# A minibinder against a Bacteroidales acyltransferase

The target is an acyltransferase from Bacteroidales.

Target sequence: MFPNLIEIGSGCVITTGTCILSYFYNTSDRRFYAGKVVIGKNVFIGMNTLIVNAVNIGDGAIIGAGSIVNRDIPAGEIWGGNPARFIKKLNYEE

Starting minibinder: DEDEEEGYIINRIRLDGETFDIRVDFTVNKNEPTTHTANFRLVTKSGKVLDVTVTIEVAKGGDGIEVKETLTLNQ

Structure prediction before any mutation:
């Protein structure tokens, strides 16, 4: 079995209850999910956020509490909700 | 009987450029769901700490086996 890969850059704030669905296997349809999750630098992840699927979360992104992240989040953007949706773009990169 | 099978999942976590491989074993039981939990503390050379709880849920239903792993992260 190949290892799942989770990457977390420097300066991140990962608050309590942040969960990643890292592996899923169902024999009824014989599908495998082994996600790669890449979290960049200086990312803030709010409490009880669930990250599903393979996603890249760009540098400086902010994820609201209780979000369900199922797609990539560009650098410097604020996302939130279930599923997480774009809220606001920070106009300058750090 | 042969209904108990063993497996494992390895998670490779890169934290601030440092790589940690964490392994959790689990069993598959055809008669009942099982849950497997393990706790890891990852400490980088620079002293950065990430606590990781690995939960593996195994369900055996009428049409197959479902294995789901979640990682709960705490800093």
């Amino acid at each position: 079995m190949f290892p799942n890969l989770i990457e977390i850059g420097s300066g991140c704030v990962i608050t309590t209850g942040t969960c990643i669905l890292s592996y899923f296997y169902n024999t009824s349809d014989r599908r495998f999910y082994a996600g790669k999750v890449v979290i960049g630098k200086n990312v803030f992840i709010g409490m009880n956020t669930l990250i599903v699927n393979a996603v890249n979360i760009g540098d400086g992104a902010i994820i609201g509490a209780g979000s369900i992240v199922n797609r990539d989040i560009p650098a410097g953007e604020i996302w939130g909700g279930n599923p997480a949706r774009f809220i606001k773009k920070l106009n300058y990169e750090e | 009987d042969e209904d108990e099978e063993e497996g494992y999942i390895i998670n490779r976590i890169r934290l601030d450029g440092e790589t940690f491989d964490i392994r959790v074993d689990f069993t598959v039981n055809k008669n009942e769901p099982t849950t497997h939990t393990a706790n890891f503390r990852l400490v980088t050379k620079s002293g950065k700490v990430l606590d990781v709880t690995v939960t593996i849920e195994v369900a055996k239903g009428g049409d197959g086996i479902e294995v789901k792993e979640t990682l709960t992260l705490n800093q």

All structures and outcomes here were computed, and none was measured at the bench.

## The binder's first and fifth strands

The first step combined R12A and I13Y in the binder's first strand, and the calculation strongly disfavored it. Arg12 had paired its backbone with target Asn4 and Ile6 while lying against Leu5, and Ile13 had rested on Ile6. The variant could not be placed reliably on the target. Alanine may have removed useful surface, or tyrosine may have crowded the strand pairing.

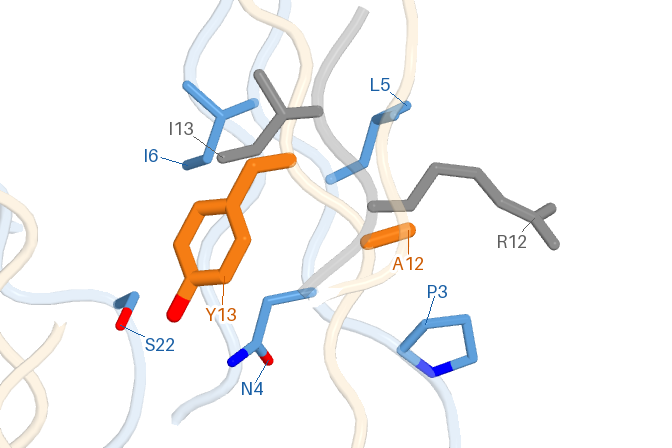
R12A and I13Y overlaid on the earlier pose near target Asn4, Leu5 and Ile6, with old side chains gray, new ones orange and target residues blue. These views use one predicted model apiece and draw its polar contacts as dashes; the discussion ignores those that don't recur across predictions.

R12N with K68E was also heavily disfavored. Arg12 had covered target Leu5, and Lys68, in the fifth strand, had lain across Leu21 and Phe24. No dependable complex emerged. Both substitutions shortened a long side chain and removed positive charge, and either could have been responsible.

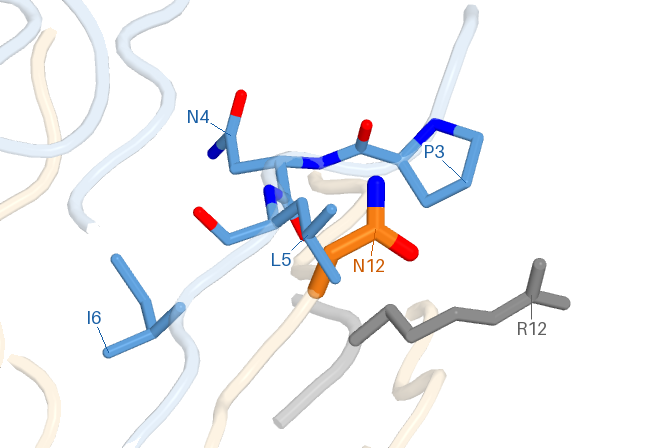
R12N overlaid on the earlier pose beside target Pro3, Asn4, Leu5 and Ile6.

L73S, near the end of the fifth strand, was strongly disfavored on its own. Leu73 had sat against target Ile14 and Ile20, with its backbone bonded to Thr18, whereas the serine variant had no trustworthy pose. Serine can make the same backbone bond, so the likely cause was the loss of a hydrophobic side chain among the isoleucines.

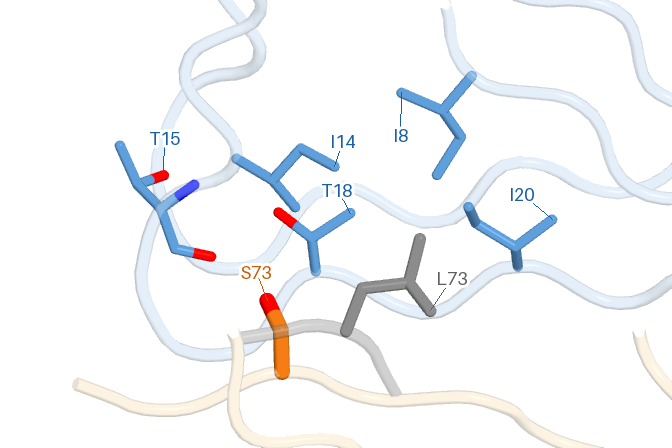
L73S with target Ile8, Ile14, Thr18 and Ile20.

Next came N11V and K68I, which the calculation disfavored by a wide margin. Binder Asn11 had hydrogen-bonded to target Asn4, but valine has no polar side-chain atoms and only grazed Asn4 and Ile6. Ile68 met Tyr23 in place of Leu21 and Phe24, and binder Glu66 picked up Tyr25. The added hydrophobicity evidently did not compensate for what was lost.

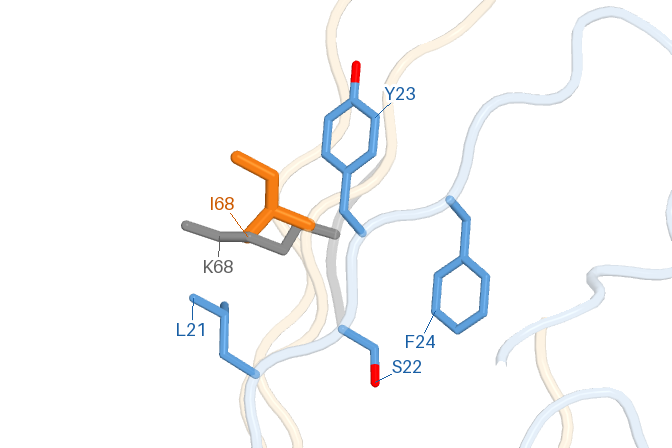
K68I beside target Leu21, Tyr23 and Phe24.

R12A paired with L71R was strongly disfavored as well. The backbone of Leu71, in the fifth strand, had bonded to target Ile20, but neither this pairing nor that of position 12 could be assessed in the uncertain model. A charged arginine may suit such a nonpolar neighborhood poorly. Arg12 was again a suspect, though it had never been changed alone.

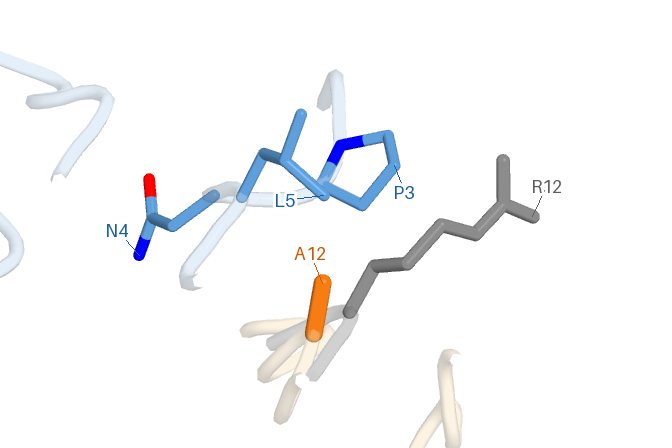
R12A overlaid on the earlier pose near target Pro3, Asn4 and Leu5.

## The fifth strand and neighboring fourth strand

K48N with T70D was neither favored nor disfavored, so the starting sequence remained the best design so far. Lys48, in the fourth strand, had only brushed the target loop from Gly9 to Cys12, and asparagine made no consistent contact. The binder shifted, with Asp70 meeting Cys19 where Thr70 had met Leu21. It lost hydrogen bonds to target Asn4, Ile20 and Ser22 but made new contacts with Ile6 and Ile8, which may have balanced the loss.

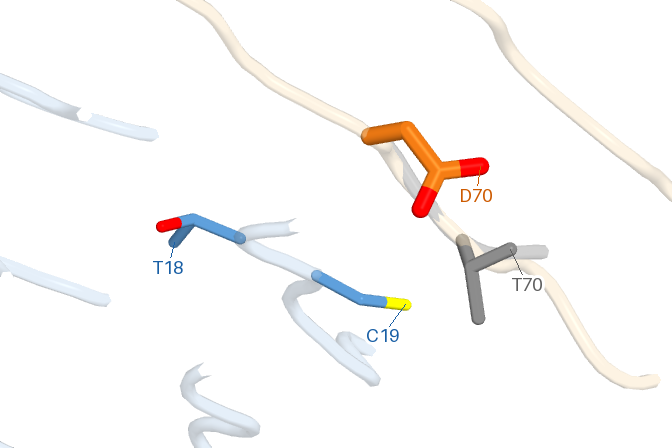
T70D near target Thr18 and Cys19, with the old binder overlaid on the new pose.

The calculation disfavored E69V with L73E, both in the fifth strand. Glu69 had hydrogen-bonded to target Asn4 and Ser22, lain against Tyr23, and paired its backbone with Ser22 and Tyr23. In the shifted pose, Val69 touched Ile6 and paired with Ile20, so the strand had slipped out of register. Glu73 scarcely reached Val13 and Ile14. Each position had probably received the wrong chemistry: nonpolar at a polar site, and charged at a hydrophobic one.

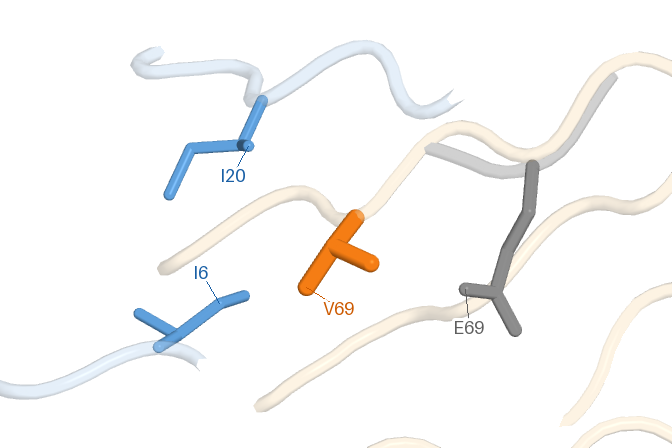
E69V near target Ile6 and Ile20, with the old binder overlaid on the new pose.

L50A together with E69L was sharply disfavored. Binder Leu50, in the fourth strand, had made only glancing contact with target Ile8, while Glu69 had joined the polar network around Asn4 and Ser22. The variant had no reliable binding pose. Leucine cannot supply glutamate's side-chain hydrogen bonds, although shrinking Leu50 might also have weakened the binder's own fold.

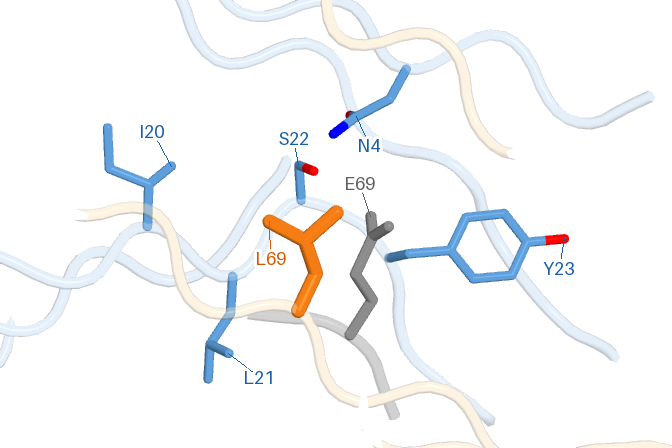
E69L among target Asn4, Ile20, Ser22 and Tyr23.

K48R with T70Y was favored by the calculation, and both substitutions were carried forward. Arg48 hydrogen-bonded to the backbone of target Gly9, in the loop that lysine had only skimmed. Tyr70 spanned Cys19 and Leu21, where threonine had reached just Leu21, and its broad ring plausibly suited that nonpolar surface. Nearby, binder Lys68 and Thr72 let go of those target residues, and Gln75 moved its hydrogen bond from the backbone of Ile14 to that of Cys12.

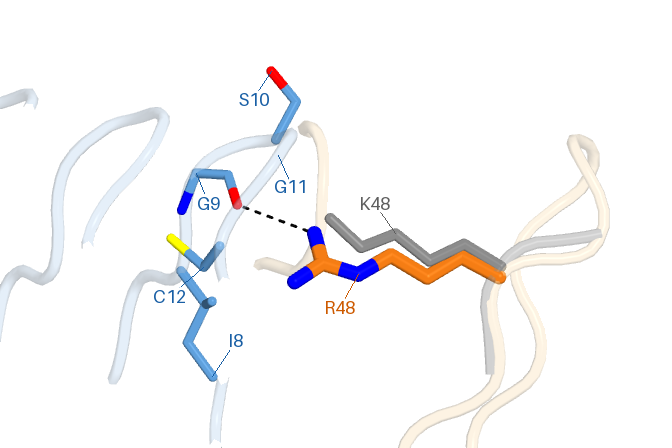
K48R beside the target's Ile8 to Cys12 segment.

## Around target Pro3 and Tyr23

On the new background, K68A left the calculation essentially indifferent and was not kept. Lys68 had by then been lying against target Tyr23, and alanine made only faint contact with Leu21, Tyr23 and Phe24. Neighboring contacts rearranged, with binder Glu66 meeting Phe24 as Val67 left it. The lysine side chain therefore seemed dispensable here.

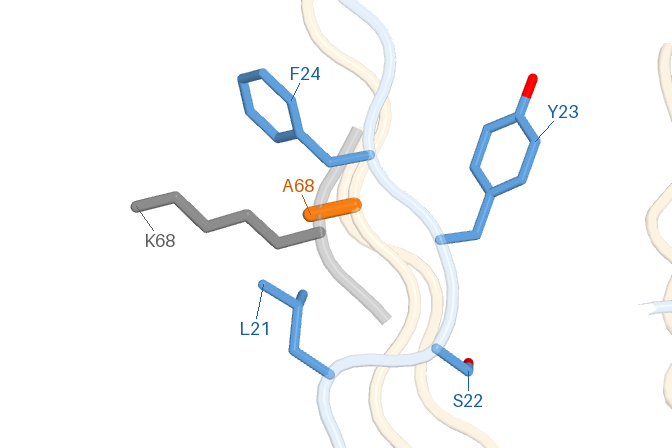
K68A beside target Leu21, Tyr23 and Phe24.

I10H, in the first strand, was favored and joined the best design so far. Like isoleucine, histidine lay against target Pro3 and kept the backbone pairing with Asn4. Elsewhere, binder Gly61 gained a hydrogen bond to Ser28, Ile65 paired with Thr27, and Ile9 moved from Phe24 to Tyr23, although the latter changes had also accompanied the neutral K68A. A flat imidazole may sit well against proline, but the contacts did not clearly explain the gain.

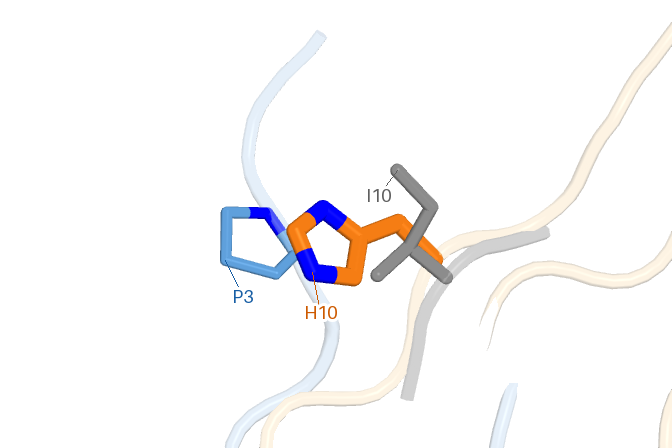
I10H next to target Pro3.

## Along the fourth and fifth strands

The calculation strongly disfavored R48N with L71I. Asn48 lost arginine's bond to target Gly9 and found no lasting replacement. Ile71 kept leucine's contacts with Ile6 and Ser22 and its backbone bond to Ile20, so the contacts hardly accounted for so large a drop. Asparagine at 48 had been tolerated alongside T70D, which cast some suspicion on the branched shape of isoleucine at 71.

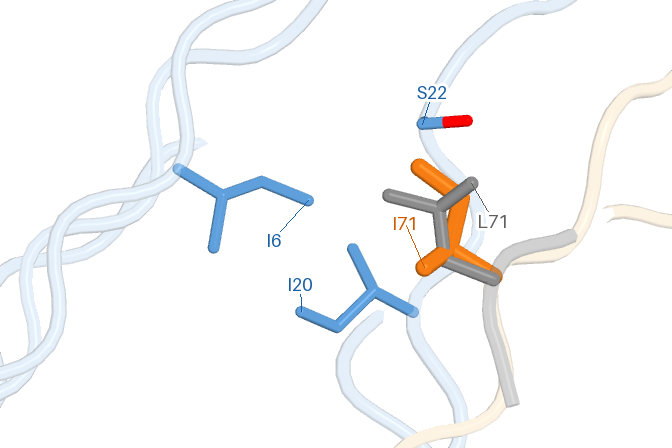
L71I among target Ile6, Ile20 and Ser22.

G61M with E66L was likewise disfavored by a large margin. Gly61, in the fourth strand, had bonded through its backbone to target Ser28, and methionine kept no regular contact. Glu66, in the fifth, had rested on Phe24 and hydrogen-bonded to Asn26, whereas leucine merely skimmed Phe24 and Tyr25. Losing either glycine's backbone freedom or glutamate's polar tip could have mattered.

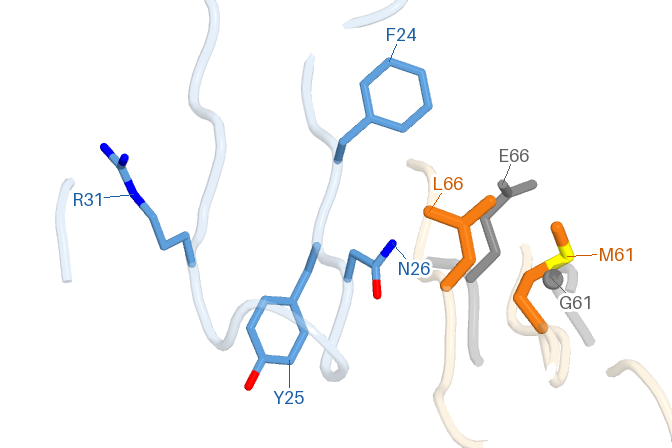
E66L and G61M, with target Phe24, Tyr25, Asn26 and Arg31.

I65V and Y70R, both in the fifth strand, were disfavored together. Val65 preserved isoleucine's backbone bonds to target Thr27. Tyr70 had covered target Cys19, Leu21 and Leu50, but arginine made only marginal contact with Ile20, Leu21 and Ser22. Loss of the aromatic cover was the likelier cause, and new bonds from binder Asp63 and Gly64 to Ser28 did not offset it.

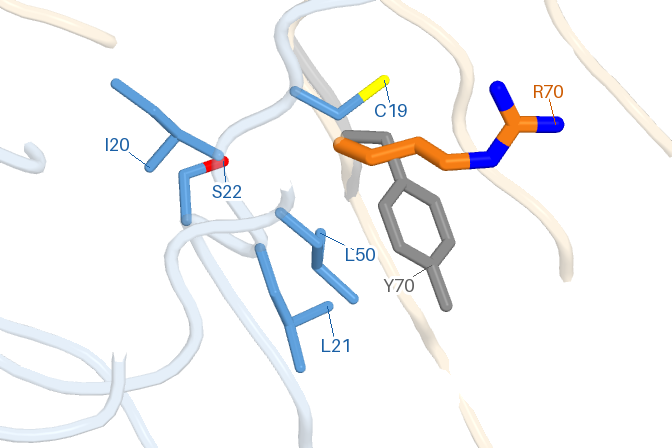
Y70R near target Cys19, Leu21 and Leu50.

The reversion R48K made no appreciable difference to the calculation, and arginine stayed. Lysine gave up the bond to target Gly9 and only brushed Gly11 and Cys12, while binder Gln75 regained its bond to the Ile14 backbone. Arginine thus appeared to add little, suggesting that T70Y had supplied most of their joint gain.

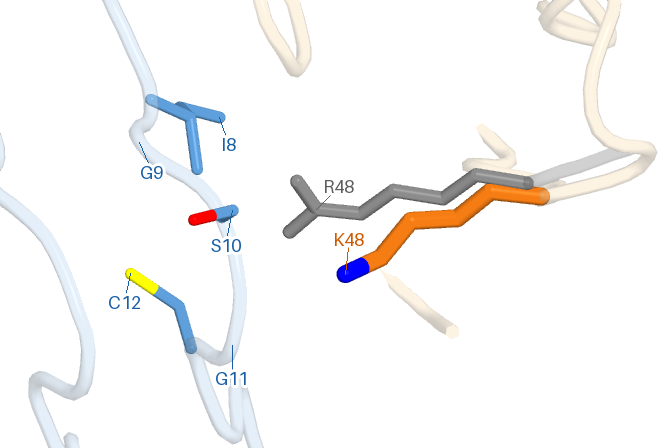
R48K beside the target's Ile8 to Cys12 segment.

## From target Ile8 to Asn26

L15V, at the end of the binder's first strand, was disfavored by the calculation. Leu15 had rested against target Ile8, which valine could hardly reach. Both side chains are hydrophobic, so the difference probably lay in leucine's extra length.

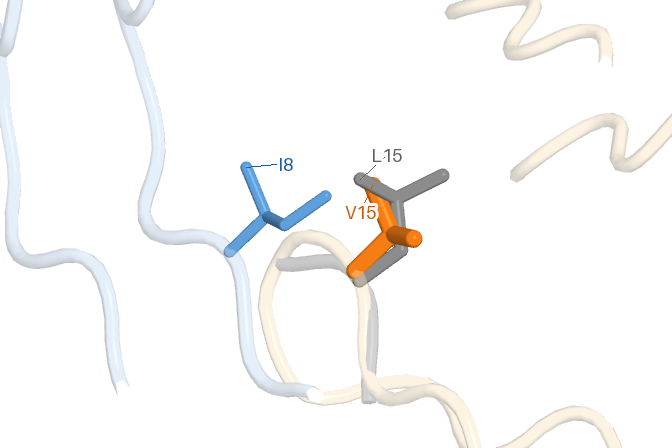
L15V next to target Ile8.

L71M with L73I was heavily disfavored, conservative though both substitutions were. Met71 kept target Ile6 and the backbone bond to Ile20 but lost Ser22. Ile73 retained leucine's contacts with Ile14 and Thr18. Binder Gln75 lost its bond to Cys12, while contacts formed at Thr27 and Ser28. These modest changes explained little, though they hinted that leucine's exact shape mattered at one or both positions.

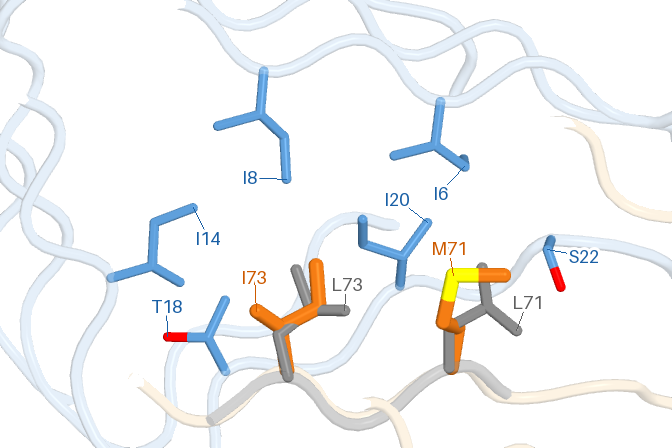
L73I and L71M among target Ile6, Ile14, Ile20 and Ser22.

The calculation disfavored E66N with K68R. Asn66 still hydrogen-bonded to target Asn26 but lost glutamate's contact with Phe24. Arg68 lay on Leu21, whereas lysine in this design had lain on Phe24, and the bond from binder Gly61 to Ser28 disappeared. Given the earlier tolerance of alanine at 68, shortening Glu66 may have mattered more, though neither substitution was tested alone.

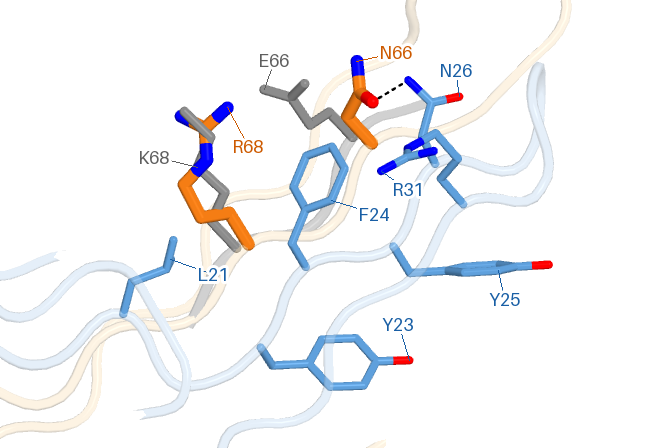
E66N and K68R near target Leu21, Phe24 and Asn26.

## The whole interface

The best design overall carried I10H, K48R and T70Y. The calculation favored it far above the start and modelled its interface with confidence.

Final minibinder: DEDEEEGYIHNRIRLDGETFDIRVDFTVNKNEPTTHTANFRLVTKSGRVLDVTVTIEVAKGGDGIEVKEYLTLNQ

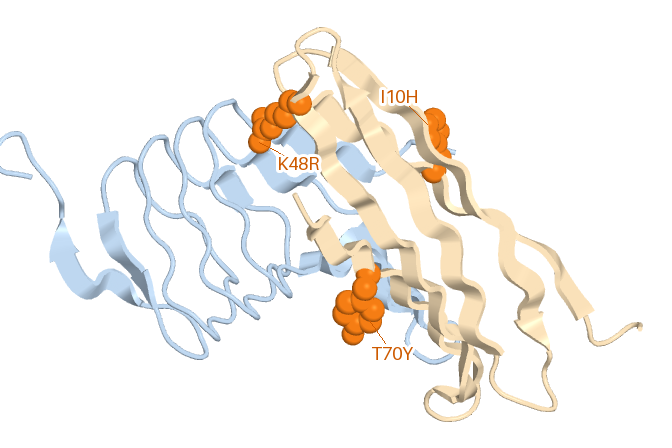
The final complex, with the target pale blue, the binder pale orange and side chains that differ from the start as orange spheres.

For this target, the predictions favored a binder that pairs backbones along two edges: its first strand with target Asn4 to Ile8, and its fifth with Thr18 to Thr27.

On that framework they favored histidine at binder position 10 against target Pro3, leucine at 15 against Ile8, and a large hydrophobic side chain, best leucine, at 73 against Ile14. Each was supported by a single substitution. Tyrosine at 70, covering target Cys19, Leu21 and Leu50, was supported less directly.

Paired substitutions argued more tentatively for keeping binder Asn11, Arg12, Ile13, Gly61 and Leu71, along with Glu66 for target Phe24 and Asn26, and Glu69 for Asn4 and Ser22. Position 48 accepted lysine or arginine, and 68 tolerated alanine.

The predictions weighed against shortening the leucine at 15, putting polar or charged residues at 73, and replacing the hydrogen-bonding side chains at 11, 66 and 69 with hydrophobic ones. Even close relatives of leucine at 71 and 73 appeared only in disfavored designs.